Computed interface notes for a nanobody against a Bacteroidales hexapeptide-family protein

The target is a bacterial transferase hexapeptide family protein from Bacteroidales, possibly one domain of a longer chain. Proteins of this family are typically built around a left-handed beta helix. The site considered here is mostly loop: E122 and Y124, the stretch R139 to Y142, the segment K154 to M159, and the tail K174 to D179, with D172 on a neighboring strand. It offers prolines, a tyrosine and a methionine for packing, with charged groups around them.

Target sequence: MGTVYEQRVRKRGCIHFLVGLFVRIPPFLKFSYSRLIARAKGATIDRSATFPIAVAKKFNRCVTIDSNVSIGHDVDFTSMLCPMHIGHHAIIGNNVSFILSTHDIDSSEWTHIQPGKGLEIEPYVWICPNSIILPNVQRIGYGAVIGAGSVVTKDIPPMTVVGGNPAKRIRDRKTVHSDICVESLLAGDLLTYIKTYMTK

The binder is a nanobody of 119 residues. Every structure and every binding outcome described here comes from computation; none is a laboratory measurement.

Starting binder sequence: QVQLAETGGGLVQPGGARTLSCAASESGINILAMGWYRQAPGKPRELVAEINKGGTIYYGDSLKGRFTISRDNAANTVNLQMNNLAPEDTALYYCNAIIKKKGEAERYWGQGTQVTVSS

Predicted starting complex, target first:
Amino acid sequence: MGTVYEQRVRKRGCIHFLVGLFVRIPPFLKFSYSRLIARAKGATIDRSATFPIAVAKKFNRCVTIDSNVSIGHDVDFTSMLCPMHIGHHAIIGNNVSFILSTHDIDSSEWTHIQPGKGLEIEPYVWICPNSIILPNVQRIGYGAVIGAGSVVTKDIPPMTVVGGNPAKRIRDRKTVHSDICVESLLAGDLLTYIKTYMTK
Amino acid sequence: QVQLAETGGGLVQPGGARTLSCAASESGINILAMGWYRQAPGKPRELVAEINKGGTIYYGDSLKGRFTISRDNAANTVNLQMNNLAPEDTALYYCNAIIKKKGEAERYWGQGTQVTVSS
């Protein structure tokens, strides 16, 4: 059978489908505009990625965002001197900060440093709200979960749940279910919604 | 159906070395990561080392510089070289693999192999 999302959409009667259609038009237009802005800034953006306009204005050519990525409001980036790739079905919560460069406080003039060659957020990662990602982090592994308010100081292994400041392993994630429709979380799924209903 | 076979455990003197090996039972499976965890008596299970499909290595916090992980992709085997062993390294060492199939990724565990460091 189809995913839970697909089953739910296909089950709808005509009136319920039309209500869902109208509900999805404003967010679709808003997120389409966000993607247009991000692409104008030089970023590579999949058509199913959802993020606010204010966040889109912070992107540049270093940013690649894959399918079914959701980014919340007030997400901040300190520097875009390194490539940043957000893998498919990643969810970045509100008020997450990516600090991508730092200073050598032991140098005479606090020399600016870029400790890594970029940040890879692998698929199905969930970064909960108010988390901070420090510059030495180069990879957040497949299906990792970063608990709310965490300060991540180093790479996170796949399917690991971390939390705290500094973030430490809380437990292992047992399973990643890959069929989630992240696009639908903020009603940004207009086209997917139509396609799903029309495909019997 | 996937089984992980650990070898290489046993008794070792302080300062000694050991190599743990783990092999997955089936070929042709999509292994996203393989590695080692350990559990000492009365303590929670902790990461020792893990290597993903792309070759990225993750080491546990307390193991810096003494342990080395490597992966033989052809044999679906992961090896853990442990050097300068101390009594605090005494634990049951578990092989772990993250395997993706039918749109789902799951963790698989071996039965564990005991490493005991005693004088």

In the starting model, binder L32 (CDR1) rests against target Y142, and Y58 (CDR2) covers D155 to P158. In CDR3, I98 sits on P158 and M159, A105 touches Y142, and R107 forms a salt bridge with D172. This binder is the first baseline; each design below is compared with the baseline of its moment.

The first design carries the CDR3 replacements I98W, K100Q and R107P. Predicted affinity for the target: much worsened. The baseline stays. Before the change, I98 packs against P158 and M159, K100 makes only slight contact with Y142, and R107 holds D172 while bonding to the backbone of P158, M159 and R173. The model finds no dependable placement for the variant. Proline cannot supply arginine's charge, a likely part of the loss, though the three replacements are not separated.

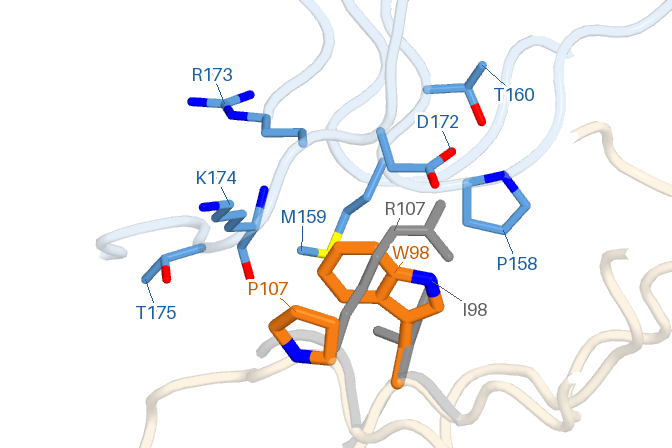
Close-up of R107P and I98W, with the variant laid onto the earlier design's pose, near target residues P158, M159, D172 and K174; the old side chains are gray, the new ones orange and the target's residues blue. Each close-up shows one of several predicted models, with close polar atoms joined by dashes; the text counts only contacts that most of the models share.

The second design combines L32P (CDR1), Y58R (CDR2) and A105L (CDR3). In the event of these replacements, predicted affinity falls sharply, and the baseline is kept. L32 and A105 both touch Y142, while Y58 lies over D155, I156, P157 and P158. No trustworthy pose emerges, so the new contacts are unknown. Swapping an aromatic ring for a charged chain beside prolines may contribute, but the blame cannot be divided.

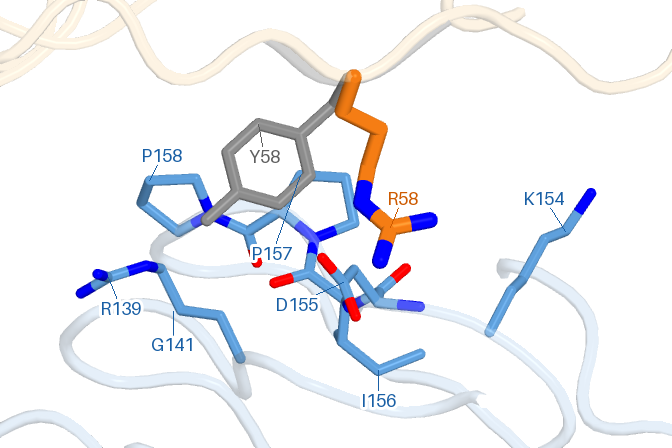
Close-up of Y58R, with the variant laid onto the earlier design's pose, near target residues R139, K154, D155, P157 and P158.

The third design makes A33Y (CDR1) and E106R (CDR3). If both are made, the binder is predicted to bind the target better, and this design becomes the baseline. A33 only grazes P158, whereas Y33 packs on it and hydrogen-bonds to E122. E106 rests on T175; R106 keeps that contact and adds a hydrogen bond. The larger, polar-tipped tyrosine plausibly helps, but the two replacements arrive together.

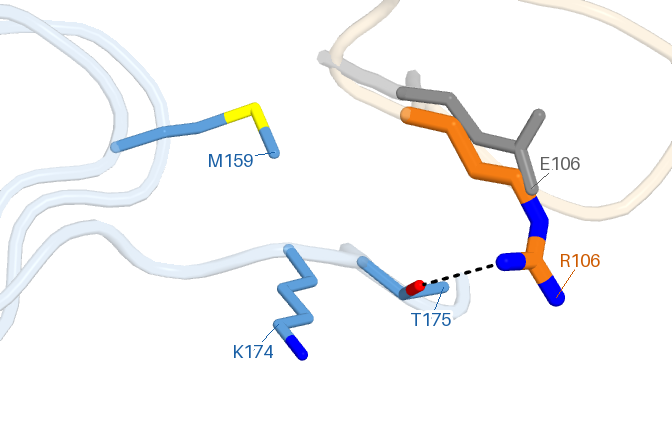
Close-up of E106R near target residues M159, K174 and T175.

The fourth design brings E50F and Y58D (both CDR2) with I98M (CDR3). The variant's predicted affinity sinks far below the baseline, which stands. E50 touches P158, I98 covers P158 and M159, and Y58 now reaches R139 and E122 as well as the proline segment. The variant has no reliable pose. Aspartate is too small to replace tyrosine's broad packing, which may be one cause among three.

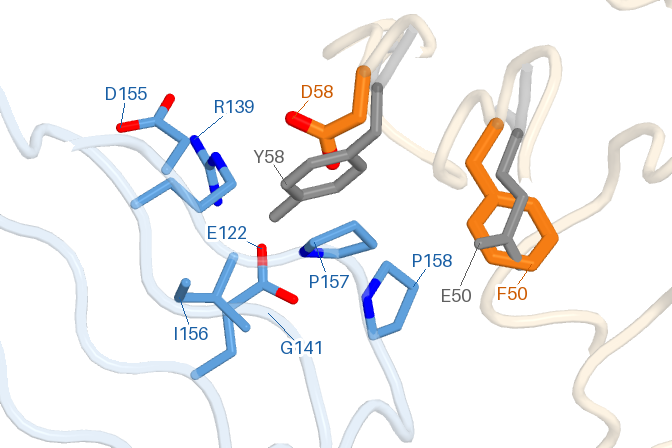
Close-up of Y58D and E50F near target residues E122, R139, D155, P157 and P158.

The fifth design is the single CDR3 replacement K100L. Predicted affinity for the target: improved. It becomes the baseline. K100 has only a glancing contact with Y142, and L100 has only a glancing one with S178. Nearby, E104 gains a hydrogen bond to H177 while R107 loses its contacts with M159. These mixed shifts do not clearly explain the gain.

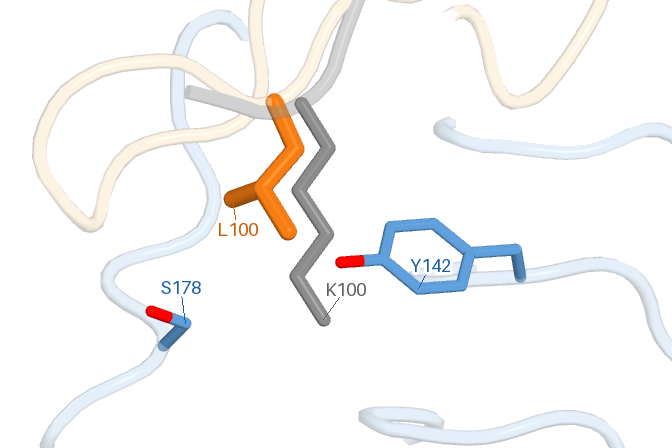
Close-up of K100L near target residues Y142 and S178.

The sixth design holds Y33R (CDR1) with G103R and R106L (both CDR3). In the event of these replacements, predicted affinity drops steeply, so the baseline remains. Y33 bonds to E122 and packs on P158, the backbone of G103 bonds to S178, and R106 packs on T175. The variant yields no dependable pose. Leucine cannot make a side-chain hydrogen bond as R106 does, but no single replacement can be held responsible.

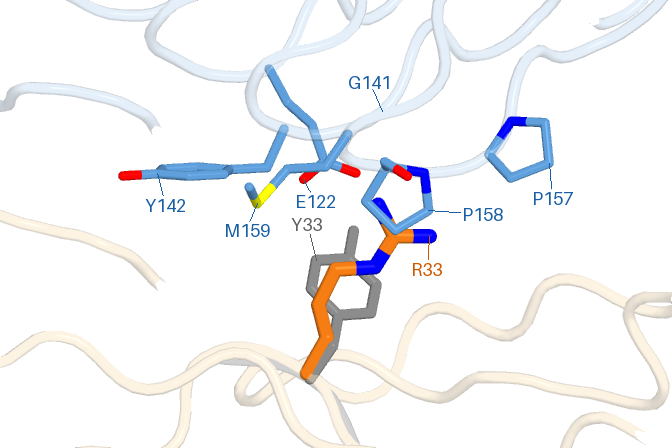
Close-up of Y33R, with the variant laid onto the earlier design's pose, near target residues E122, Y142, P157 and P158.

The seventh design pairs L32I with Y33S, both in CDR1. If they are made, the binder is predicted to bind the target about equally well; the baseline is not replaced. I32 keeps the packing on Y142. S33 loses the bond to E122 and nearly all contact with P158, yet N52 picks up a hydrogen bond to E122. That substitute bond may offset the smaller side chain.

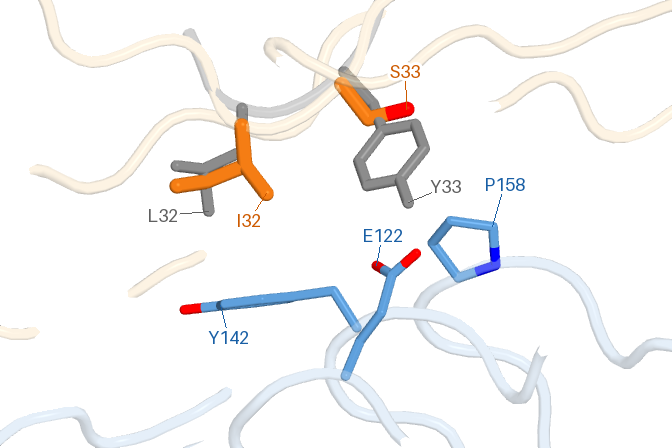
Close-up of Y33S and L32I near target residues E122, Y142 and P158.

The eighth design joins L32I, Y58R and L100Y. The variant's predicted affinity lies far below the baseline, which is retained. I32 still packs on Y142, and Y100 gains packing and a hydrogen bond at S178. R58, however, touches only P157, giving up E122, R139, G141 and the rest of the proline segment. Losing the aromatic ring there probably outweighs the gain at S178, though the replacements are not tested apart.

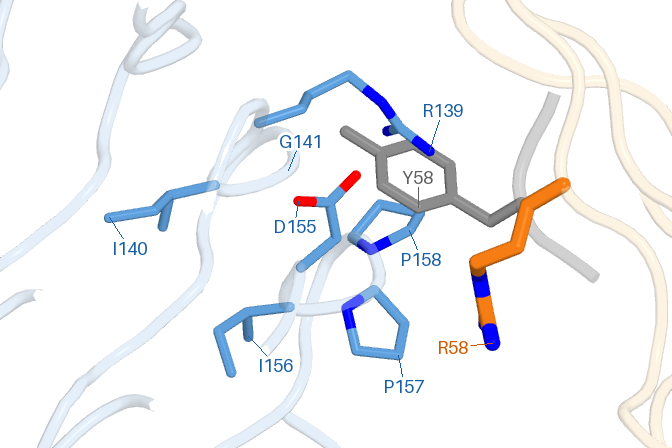
Close-up of Y58R near target residues R139, G141, D155, I156, P157 and P158.

The ninth design includes L32I (CDR1) with E104I and A105I (both CDR3). Predicted affinity for the target: improved. It becomes the baseline. I32 keeps Y142, and I104 still packs on T175 and H177 without the former hydrogen bond to H177. A105 packs on Y142 alone; I105 spreads over Y124, Y142, M159, V176 and S178, keeping the backbone pairing with V176. The larger nonpolar surface of I105 is a plausible source of the gain, not an isolated one.

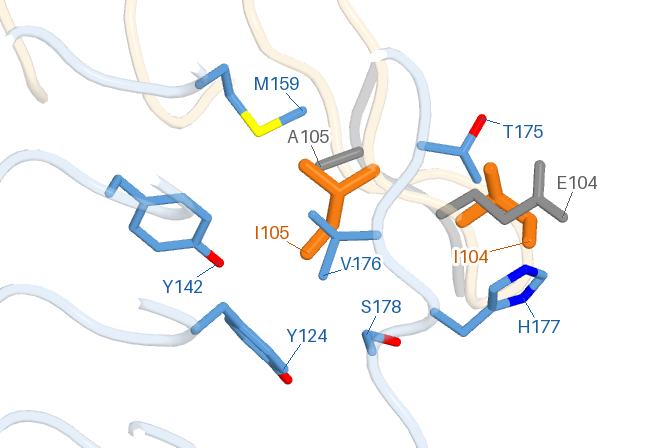
Close-up of A105I and E104I near target residues Y124, Y142, M159, T175, V176 and H177.

The tenth design is Y33R alone. In the event of this replacement, predicted affinity falls sharply, and the baseline stays. Y33 bonds to E122 and packs on E122, Y142 and P158. R33 forms a salt bridge with E122 but sits near R139, which is also positive. Repulsion between like charges, together with the lost packing, probably costs more than the salt bridge returns.

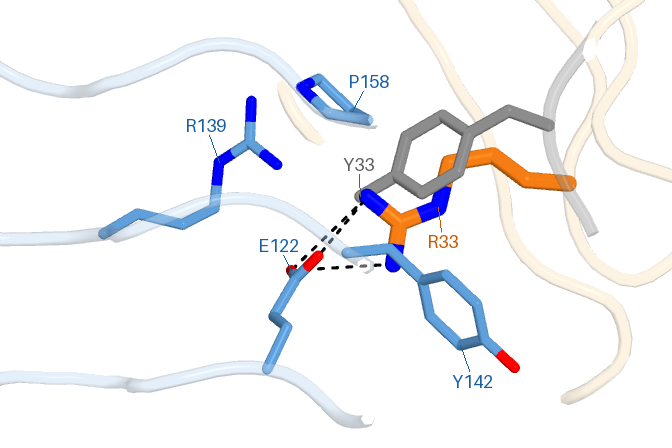
Close-up of Y33R near target residues E122, R139, Y142 and P158.

The eleventh design combines Y33H (CDR1) with I98F and G103W (both CDR3). If all three are made, the binder is predicted to bind the target much worse, so the baseline holds. H33 keeps Y142 but loses E122 and P158. F98 retains P158 and M159, and W103 adds T3 and D179 while preserving the backbone bonds to S178. The reduced contact at position 33 may matter, but the cause is not isolated.

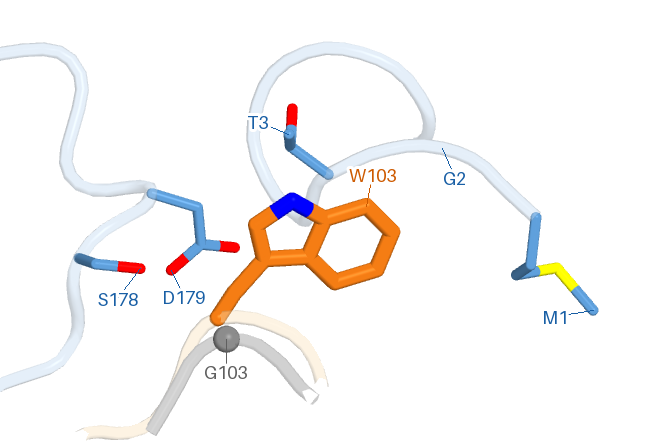
Close-up of G103W near target residues T3, S178 and D179.

The twelfth design is Y58D alone. The variant's predicted affinity falls below the baseline, which is kept. Y58 bonds to E122 and to the backbone of G141, and packs on R139, I156, P157 and P158. D58 keeps only R139, now through a salt bridge. One charge pair apparently does not repay the lost aromatic packing.

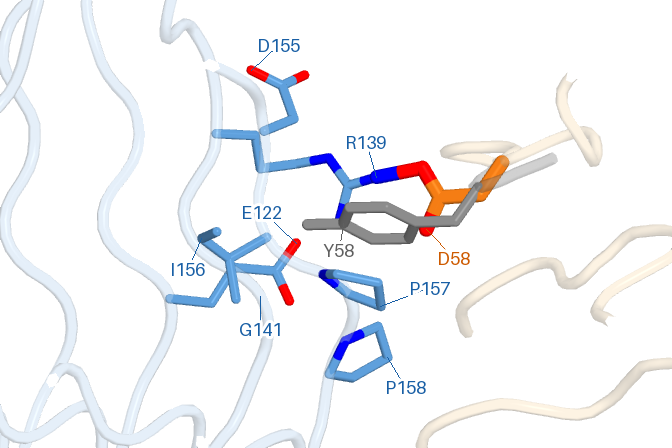
Close-up of Y58D near target residues E122, R139, G141, I156, P157 and P158.

The thirteenth design makes I104Y and I105E, neighbors in CDR3. Predicted affinity for the target: much worsened. The baseline is unchanged. I104 packs on T175 and H177, and I105 fills the area around Y124, Y142, M159, V176 and S178. The variant has no reliable pose. Placing a charged glutamate in that largely nonpolar contact is a likely problem, though I104Y may share in it.

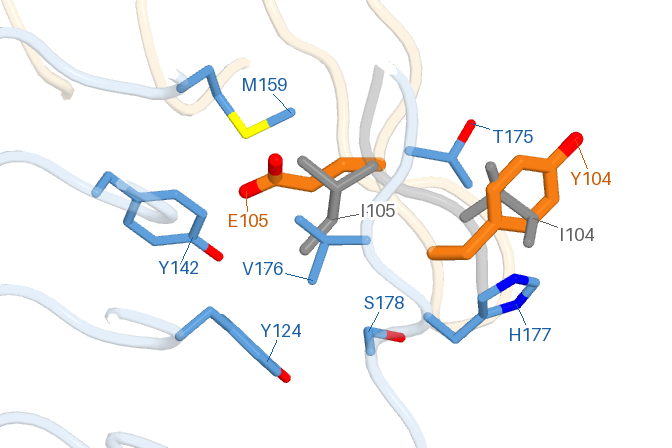
Close-up of I105E and I104Y, with the variant laid onto the earlier design's pose, near target residues Y124, Y142, M159, T175 and H177.

The fourteenth design is Y58N alone. In the event of this replacement, predicted affinity decreases, and the baseline stays. N58 makes only slight contact with R139 and P158, and the bonds to E122 and G141 disappear. Asparagine is polar but small and lacks a ring, so it probably cannot cover the same surface.

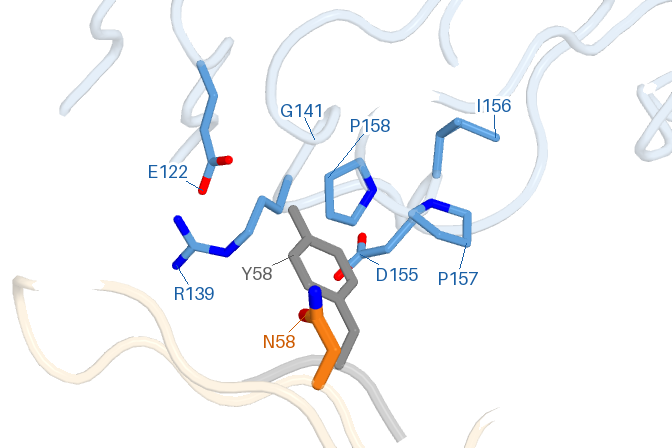
Close-up of Y58N near target residues E122, R139, G141, I156, P157 and P158.

The fifteenth design pairs T56A with Y58T, both in CDR2. If they are made, the binder is predicted to bind the target worse, and the baseline is retained. A56 still packs on R139, but T58 has no lasting target contact. N52 gains a hydrogen bond to E122. The small threonine probably leaves the proline segment uncovered, though T56A is not tested separately.

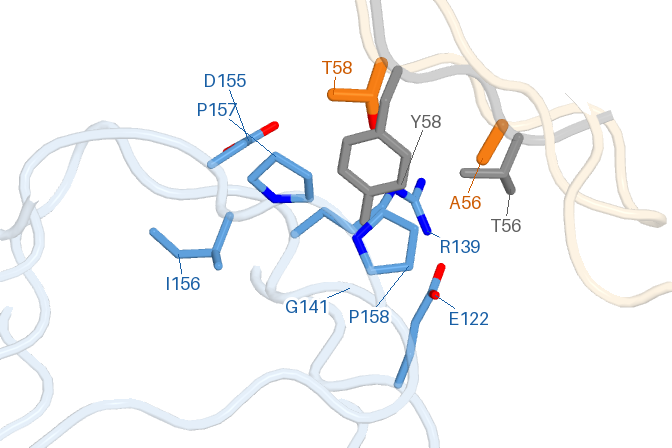
Close-up of Y58T and T56A near target residues E122, R139, G141, I156, P157 and P158.

The overall best is therefore the ninth design, which differs from the start by L32I, A33Y, K100L, E104I, A105I and E106R. It is predicted to bind far better than the starting binder, with a confidently modelled interface.

Final binder sequence: QVQLAETGGGLVQPGGARTLSCAASESGINIIYMGWYRQAPGKPRELVAEINKGGTIYYGDSLKGRFTISRDNAANTVNLQMNNLAPEDTALYYCNAIILKKGIIRRYWGQGTQVTVSS

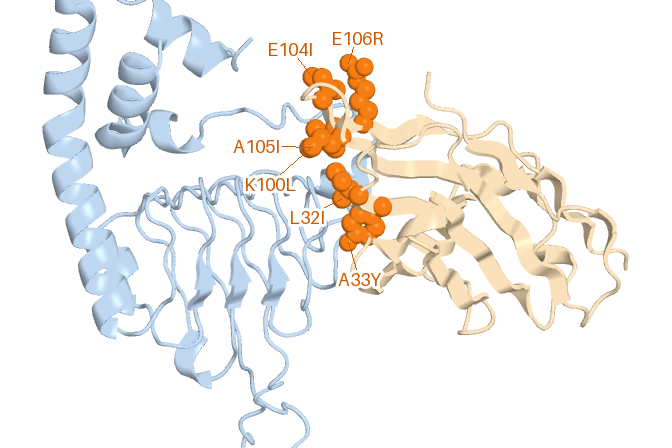
The whole final complex, with the target in pale blue, the binder in pale orange and the side chains that differ from the start as orange spheres.

Taken together, the predictions favor a binder that lays an aromatic, polar-tipped side chain over the target's proline segment. Position 58 shows this most clearly: aspartate and asparagine each lower predicted affinity on their own, and arginine and threonine appear only in weaker combinations. Tyrosine there packs on I156, P157 and P158 while bonding to E122 and G141. At position 33, tyrosine suits E122 and P158, and arginine alone is strongly disfavored near R139; serine alongside L32I holds level, so tyrosine is not strictly required. At position 105, a mid-sized nonpolar side chain such as isoleucine suits the pocket around Y124, Y142 and M159, while leucine and glutamate appear only in much weaker combinations. Position 32 tolerates leucine or isoleucine against Y142. Position 100 favors leucine over lysine, for reasons the contacts leave open. Keeping I98, G103 and R107 is the cautious choice, since every design that alters them fares much worse, but always with other replacements present. What the predictions advise against is trading broad packing for a lone charge, especially a positive one beside R139.